Interviewer: The target is a GatB/YqeY domain-containing protein from Bacteria candidate phyla, with this sequence: MTLKEQINQDFKEAFKGKDENRVSVLRLFNSAIKNREVEKRTKLSKSETDLKKLESESQLTDEEVLAVLNTEIKRRKESAEQYQRGGRPELAAQEEAELKILSAYLPEQLGEEELRQIVVESIKESGAAGVPELGKVMKVLMPRVKGKADGGLVNKIVKEELGE

The starting design is an 86-residue minibinder: SLAEIQFDLVYDKFVREGAKYGGRELSKKQFKEVVKKATKEMKKVAKKNKKLKKELEEIIEEGSKVKDYGEAFEKIATGFDEIMFQ

Modelled complex:
């Protein structure tokens, strides 16, 4: 079962179970996926005229669905921060509840010890000597941890390993 | 069925257009544009299924009574969900 198919199934189950928050979140997530598929189809149509091939190739892969997921998560993180700074903790809590629902679709996250091991290896491979060369480390590290760890935690651990 | 396909087109248009603005923070202009685009799809349905068109129009009319445009979008989308999952 593809990730897109799982999301569609979960949407239907949330509706039948009257889970209003899950329904709202998954409706918008599913629609964001469809919007990305329309964009992909438009680009493919410039060089592909076979309608069956266009239809099959414009569907998002699991990797592309995860990219949409990360965008939706980022939007809610930013909204929650804005509500906190604006003195609206109830609205921030609502955004955080939606984040929890979306985050369940992320691949298994790296533990801090696993992440630190990958960081150490990436520092060694990058040749970076200290914090000023953080960018060298991130270039090697990001492909290895993208989607599997919080960016703030990654940055913190890299600085710790480079500067201490 | 043909009615299911026609409903799916209206549903998809409404929800996708609203999703471009995050769904929760629509301005009056944005909400009006989302409704306008969905109504355009409904006119295509009207030629083949007047009962469905009336049901969809009632959902939009009822939801549009809500003053917060994000809440109005959500109420309309929920009404459409009821049809979709019958």
């Amino acid at each position: 079962m593809t990730l897109k198919e799982q999301i569609n199934q979960d949407f239907k189950e949330a509706f039948k179970g009257k889970d209003e928050n899950r329904v709202s979140v998954l409706r918008l997530f599913n629609s964001a996926i469809k919007n990305r598929e329309v964009e992909k189809r438009t680009k493919l149509s410039k060089s592909e005229t076979d309608l069956k091939k266009l239809e099959s190739e414009s569907q998002l892969t699991d990797e592309e669905v995860l990219a949409v997921l990360n965008t939706e998560i980022k939007r809610r993180k930013e909204s929650a921060e804005q509500y906190q700074r604006g003195g609206r903790p109830e609205l921030a809590a609502q955004e955080e509840a939606e984040l929890k629902i979306l985050s369940a679709y992320l691949p298994e996250q790296l533990g801090e010890e696993e992440l630190r091991q990958i960081v150490v290896e990436s520092i060694k491979e990058s040749g970076a000597a200290g914090v000023p060369e953080l960018g060298k480390v991130m270039k090697v590290l990001m492909p290895r941890v993208k989607g599997k760890a919080d960016g703030g935690l990654v940055n913190k651990i890299v600085k710790e390993e480079l500067g201490e | 069925s043909l009615a299911e396909i026609q409903f799916d087109l209206v549903y998809d248009k409404f929800v996708r257009e609203g999703a471009k603005y995050g769904g929760r923070e629509l301005s009056k202009k944005q909400f009006k544009e989302v409704v306008k685009k969905a109504t355009k799809e409904m006119k295509k349905v009207a030629k083949k299924n007047k009962k469905l068109k009336k049901e969809l129009e009632e959902i939009i009319e009822e939801g549009s009574k809500v003053k917060d445009y994000g809440e109005a979008f959500e109420k309309i989308a929920t009404g459409f969900d009821e049809i979709m999952f019958q």

Where do they meet?

Designer: On a largely helical site. Binder helix 1 lies against target Arg27, Lys34 and Asn35, and the following loop reaches target Gln94, Glu95 and Glu98. Binder helix 4 covers target Phe11, Lys12, Phe15, Ser24 and Arg27. All structures and binding outcomes here are computed predictions, not measurements. Each trial alters the template, meaning the best design so far.

Interviewer: What does Asp81Gln, in helix 4, do?

Designer: It is predicted to bind far worse. Binder Asp81 rests against target Phe15 and forms a salt bridge with Arg27. With glutamine, the binder has no reliable placement, perhaps because a neutral amide cannot replace that charge pairing.

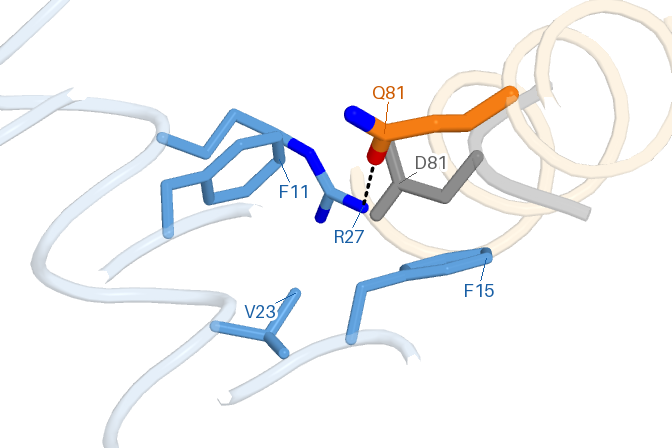
Asp81Gln beside target Phe11, Phe15 and Arg27, with the old side chain gray, the new one orange and target residues blue. Each close-up shows one of several predicted models, with close polar atoms joined by dashes; the description keeps to bonds found in a majority of the models.

Interviewer: And Glu74Asp with Ala77Thr, in the same helix?

Designer: The pair is predicted to bind far worse. Binder Glu74 hydrogen-bonds to target Ser24 and pairs with target Arg27, which binder Ala77 also touches. The variant's contacts are uncertain. A shorter acid might fall short, or branched threonine might crowd the arginine, but this trial cannot separate the swaps.

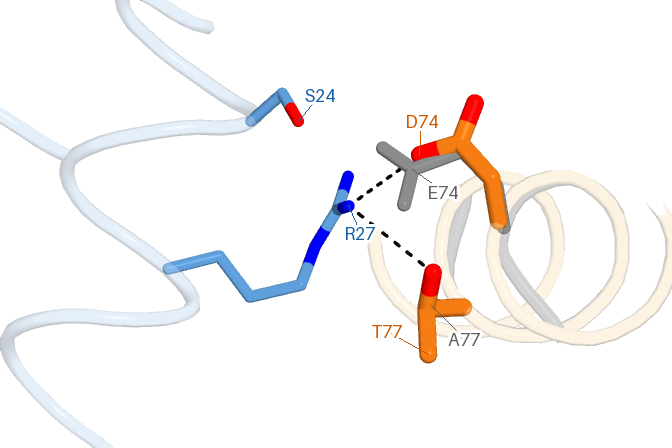
Glu74Asp and Ala77Thr with target Ser24 and Arg27.

Interviewer: What about Tyr11Asp in helix 1 with Phe85Leu in helix 4?

Designer: Predicted binding is far worse, and no dependable complex emerges. Binder Tyr11 only grazes target Phe11 and Arg27, while binder Phe85 nestles against target Phe11, Lys12 and Phe15. Both swaps remove an aromatic ring, and either could be responsible.

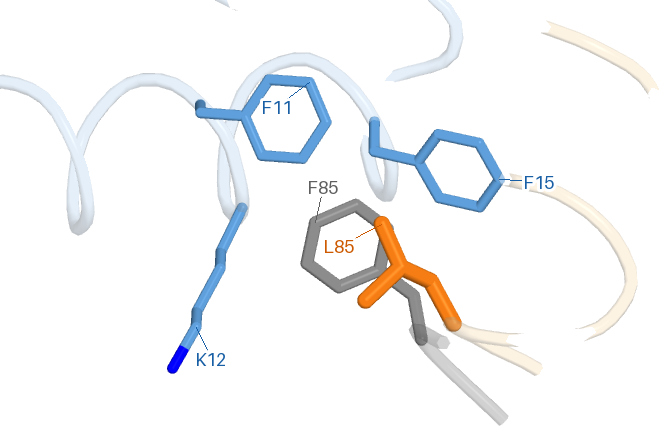
Phe85Leu with target Phe11, Lys12 and Phe15.

Interviewer: How does Ala77Gln fare?

Designer: This variant is predicted to bind far worse. The binder's alanine sits against target Arg27, and with glutamine the docking becomes unclear. I infer that there is little room here, which would also fit the earlier threonine variant.

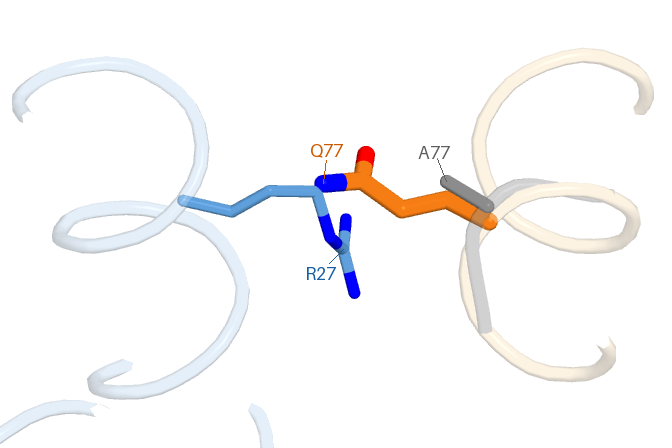
Ala77Gln, overlaid on the template's pose, beside target Arg27.

Interviewer: What happens with Phe85Asp?

Designer: It is predicted to bind far worse, with no trustworthy arrangement. Aspartate probably cannot replace the ring's packing against target Phe11 and Phe15, and burying a charge beside them would be costly.

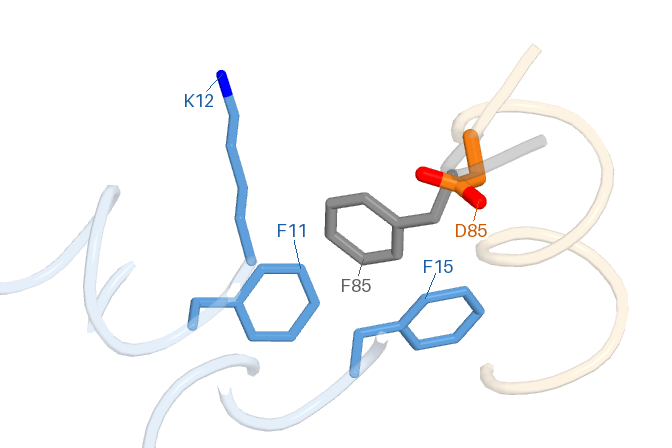
Phe85Asp with target Phe11, Lys12 and Phe15.

Interviewer: And Tyr11Gln?

Designer: That swap is predicted to bind worse. The binder's tyrosine only brushes target Phe11 and Arg27, and the variant cannot be placed with confidence, so the contacts do not explain the loss.

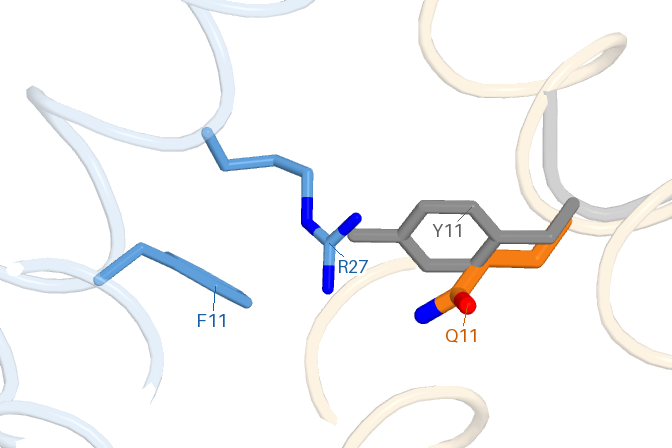
Tyr11Gln with target Phe11 and Arg27.

Interviewer: In the binder's loop, what does Arg24Glu do?

Designer: The prediction is far worse binding. Binder Arg24 lies along target Gln94, hydrogen-bonds to it, and forms salt bridges with Glu95 and Glu98. The variant finds no convincing position, plausibly because those acids repel the new glutamate.

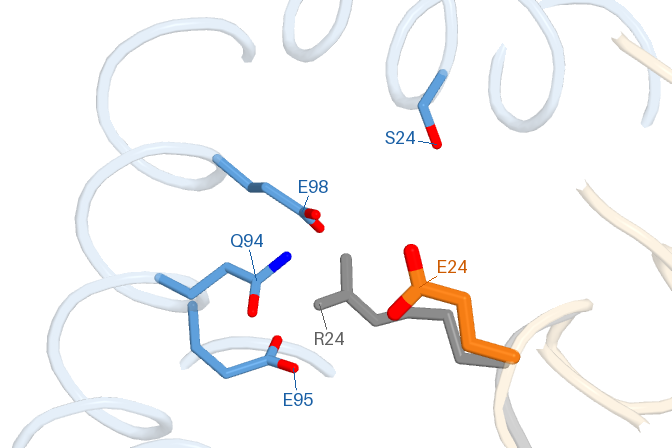
Arg24Glu, overlaid on the template's pose, with target Gln94, Glu95 and Glu98.

Interviewer: And Arg24Tyr?

Designer: It is predicted to bind worse, by a smaller margin than glutamate, and its contacts are also unresolved. Tyrosine brings no repelling charge but cannot make salt bridges. Together, these trials suggest that the target's acidic patch prefers a positive partner.

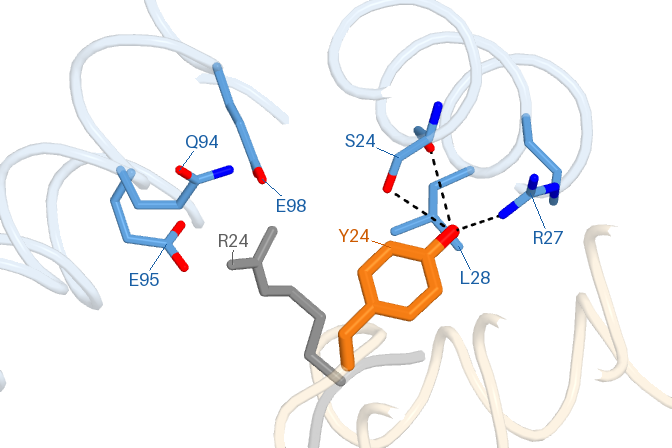
Arg24Tyr with target Gln94, Glu95 and Glu98.

Interviewer: Back in helix 4, what about Phe85Glu?

Designer: Far worse binding is predicted, again without a settled placement. Glutamate reaches further than aspartate but seems equally unsuited to target Phe11 and Phe15. Every variant lacking the binder's Phe85 ring has fared badly, consistent with a need for broad nonpolar packing.

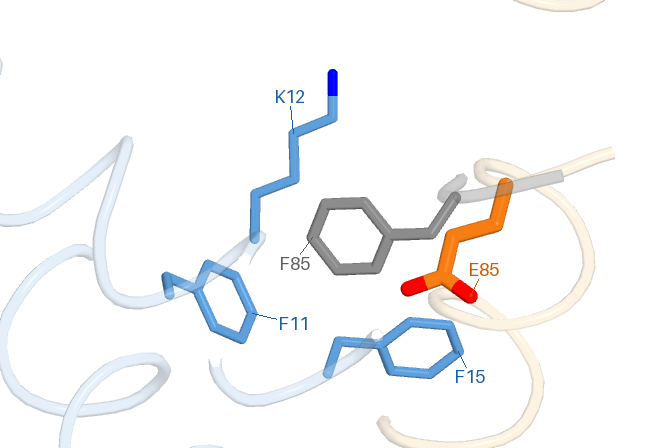
Phe85Glu, overlaid on the template's pose, with target Phe11, Lys12 and Phe15.

Interviewer: How about Lys20Gln in helix 1 with Asp81Trp in helix 4?

Designer: Together they are predicted to bind far worse, so the starting design remains the template. Binder Lys20 hardly reaches target Asn35, whereas binder Asp81 pairs with target Arg27. The new contacts are uncertain. Losing the acid would fit the Asp81Gln result, though tryptophan's bulk or the other swap could contribute.

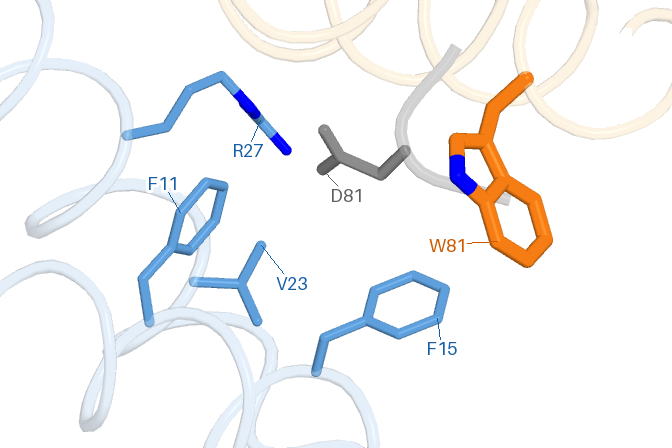
Asp81Trp, overlaid on the template's pose, with target Phe11, Phe15 and Arg27.

Interviewer: What does Gly22Arg do in the loop?

Designer: It is predicted to bind far better and becomes the template. Glycine merely skims target Leu28. Arginine forms salt bridges with target Glu95 and Glu98, hydrogen-bonds to Ser79 and leans on Arg76. Attraction to the acidic patch apparently outweighs the like charge of target Arg76.

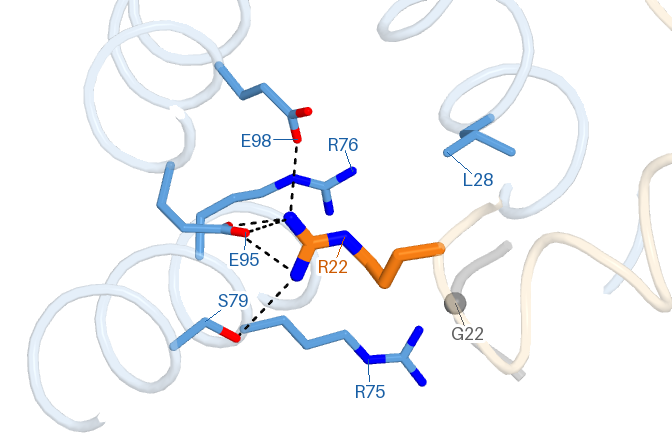
Gly22Arg with target Arg76, Ser79, Glu95 and Glu98.

Interviewer: And Arg16Gln, in helix 1?

Designer: This is predicted to bind better, and it is carried forward. Arginine touches and hydrogen-bonds to target Asn35, while glutamine keeps only the packing. Elsewhere, binder Thr78 gains a hydrogen bond to target Arg27, and binder Asp81 meets target Phe11. The local contacts do not explain the gain, though removing positive charge near target Lys34 may help.

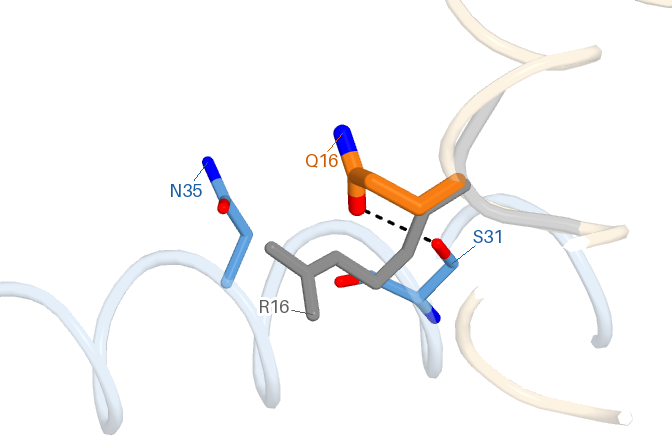
Arg16Gln with target Ser31 and Asn35.

Interviewer: What about Asp12Gln in helix 1 with Gly23Ile in the loop?

Designer: The pair is predicted to bind better, and both enter the template. Binder position 12 trades its salt bridge with target Lys34 for packing against that lysine and a hydrogen bond to target Ser31. Binder Ile23 covers target Leu28, a natural nonpolar match, where glycine had no lasting contact.

Binder Asp8 now pairs with target Lys34. Binder Gln16 and Arg24 gain hydrogen bonds to the target's Ser31 backbone and Gln94 respectively, while binder Thr78 loses its bond to target Arg27. Neither swap can be credited alone.

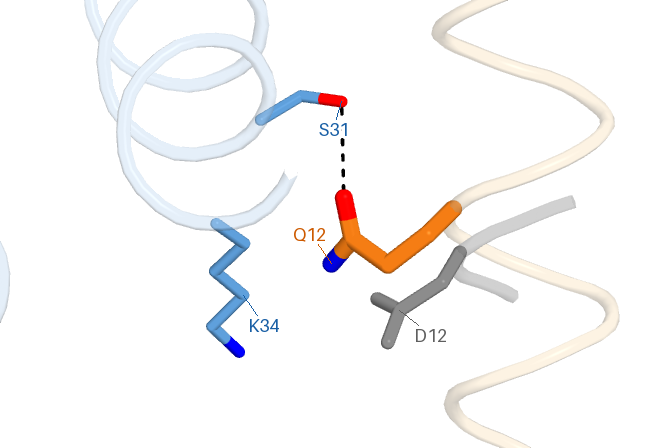
Asp12Gln with target Ser31 and Lys34.

Interviewer: How does Glu74Arg, in helix 4, compare?

Designer: Predicted binding is about the same, so the template stands. Glutamate's hydrogen bond to target Ser24 and salt bridge with Arg27 disappear, and arginine finds no steady partner. Those contacts seem dispensable here. That casts suspicion on Ala77Thr in the earlier pair, although the template has since changed.

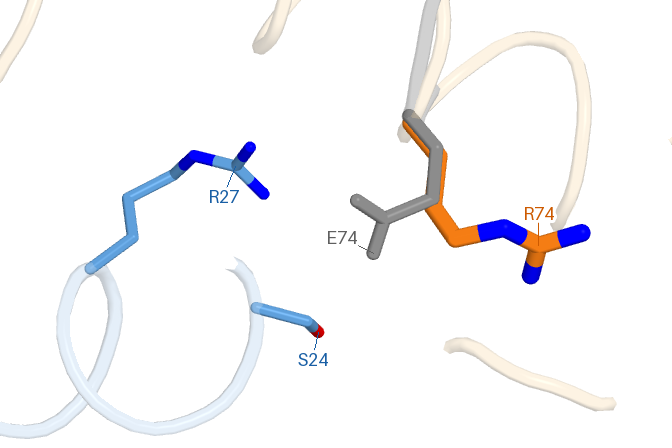
Glu74Arg with target Ser24 and Arg27.

Interviewer: And Met84Asn, near that helix's end?

Designer: It is predicted to bind about as well, and methionine stays. Binder Met84 rests on target Phe11, which asparagine scarcely reaches. Binder Asp81 and Phe85 may cover that ring well enough.

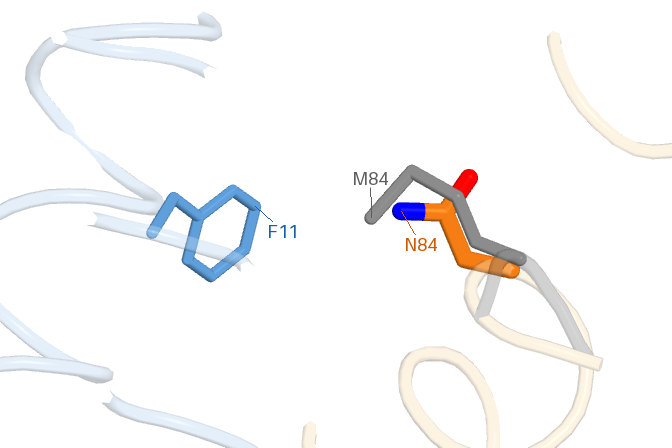
Met84Asn with target Phe11.

Interviewer: What does Gln16Thr do in helix 1?

Designer: Predicted binding is essentially unchanged, and the swap is not kept. Glutamine bonds to the target's Ser31 backbone and lies against Asn35, while threonine hydrogen-bonds to both residues. Binder Gln12 gains bonds to that backbone and Asn35, but binder Asp8 loses its salt bridge with target Lys34. The gains and losses may cancel.

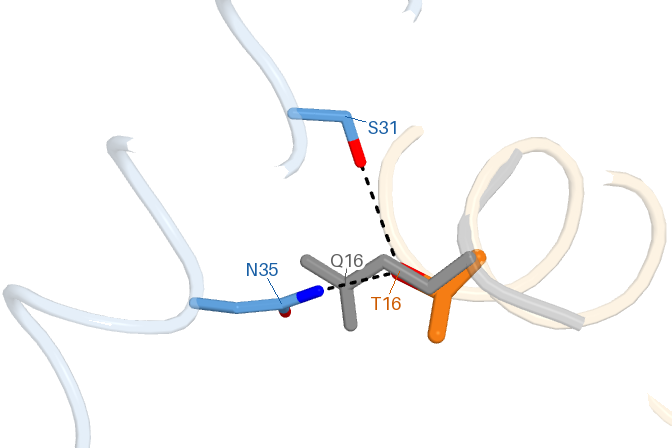
Gln16Thr with target Ser31 and Asn35.

Interviewer: And Thr78Ile, in helix 4?

Designer: It is predicted to bind much like the template, which keeps threonine. Either side chain only grazes target Phe15 and Arg27, so the extra nonpolar surface probably goes unused. Binder Glu74 loses its hydrogen bond to target Ser24 at no evident cost.

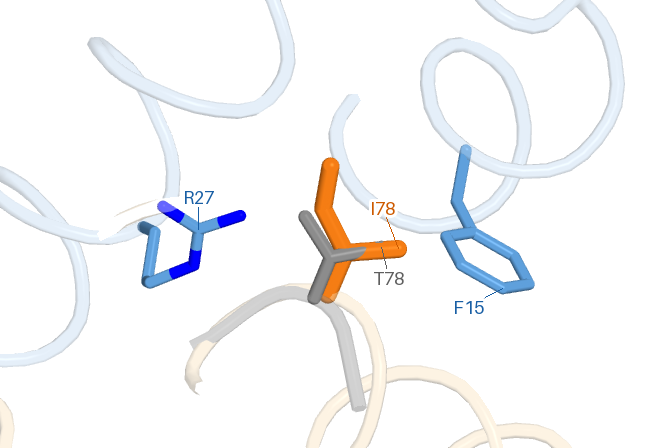
Thr78Ile with target Phe15 and Arg27.

Interviewer: Which design is best overall?

Designer: The one carrying Asp12Gln, Arg16Gln, Gly22Arg and Gly23Ile: SLAEIQFDLVYQKFVQEGAKYRIRELSKKQFKEVVKKATKEMKKVAKKNKKLKKELEEIIEEGSKVKDYGEAFEKIATGFDEIMFQ

It is predicted to bind far better than the start, with a confidently modelled interface. In it, binder Arg22 retains its salt bridge with target Glu95, and binder Glu25 hydrogen-bonds to target Tyr83 and pairs with Arg88.

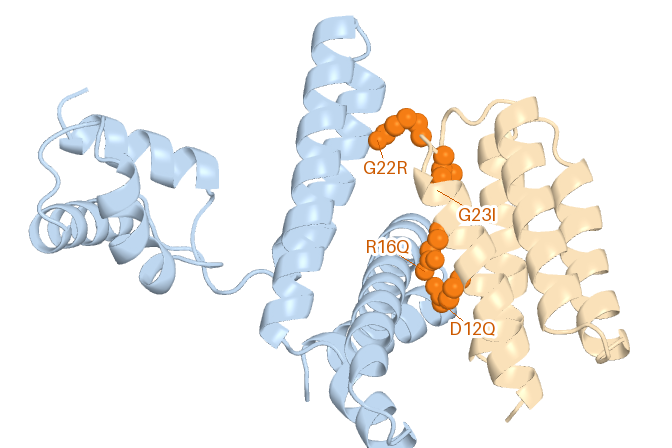
The whole final complex, with the target pale blue, the binder pale orange and side chains that differ from the start as orange spheres.

Interviewer: So what does this target want from a binder?

Designer: On binder helix 4, the predictions favor an aromatic ring at 85 against target Phe11 and Phe15, with an acid at 81 and a small residue at 77 beside target Arg27. In the loop, they favor arginines at 22 and 24 facing target Glu95 and Glu98. On helix 1, they favor tyrosine at 11 and a neutral polar residue at 16 near target Ser31 and Asn35. Glutamine at 12 and isoleucine at 23, the latter on target Leu28, are supported only as a pair.

Binder positions 74, 78 and 84 tolerate the single swaps tried. The predictions argue against acids at 24 or 85, extra bulk at 77, and losing the negative charge at 81.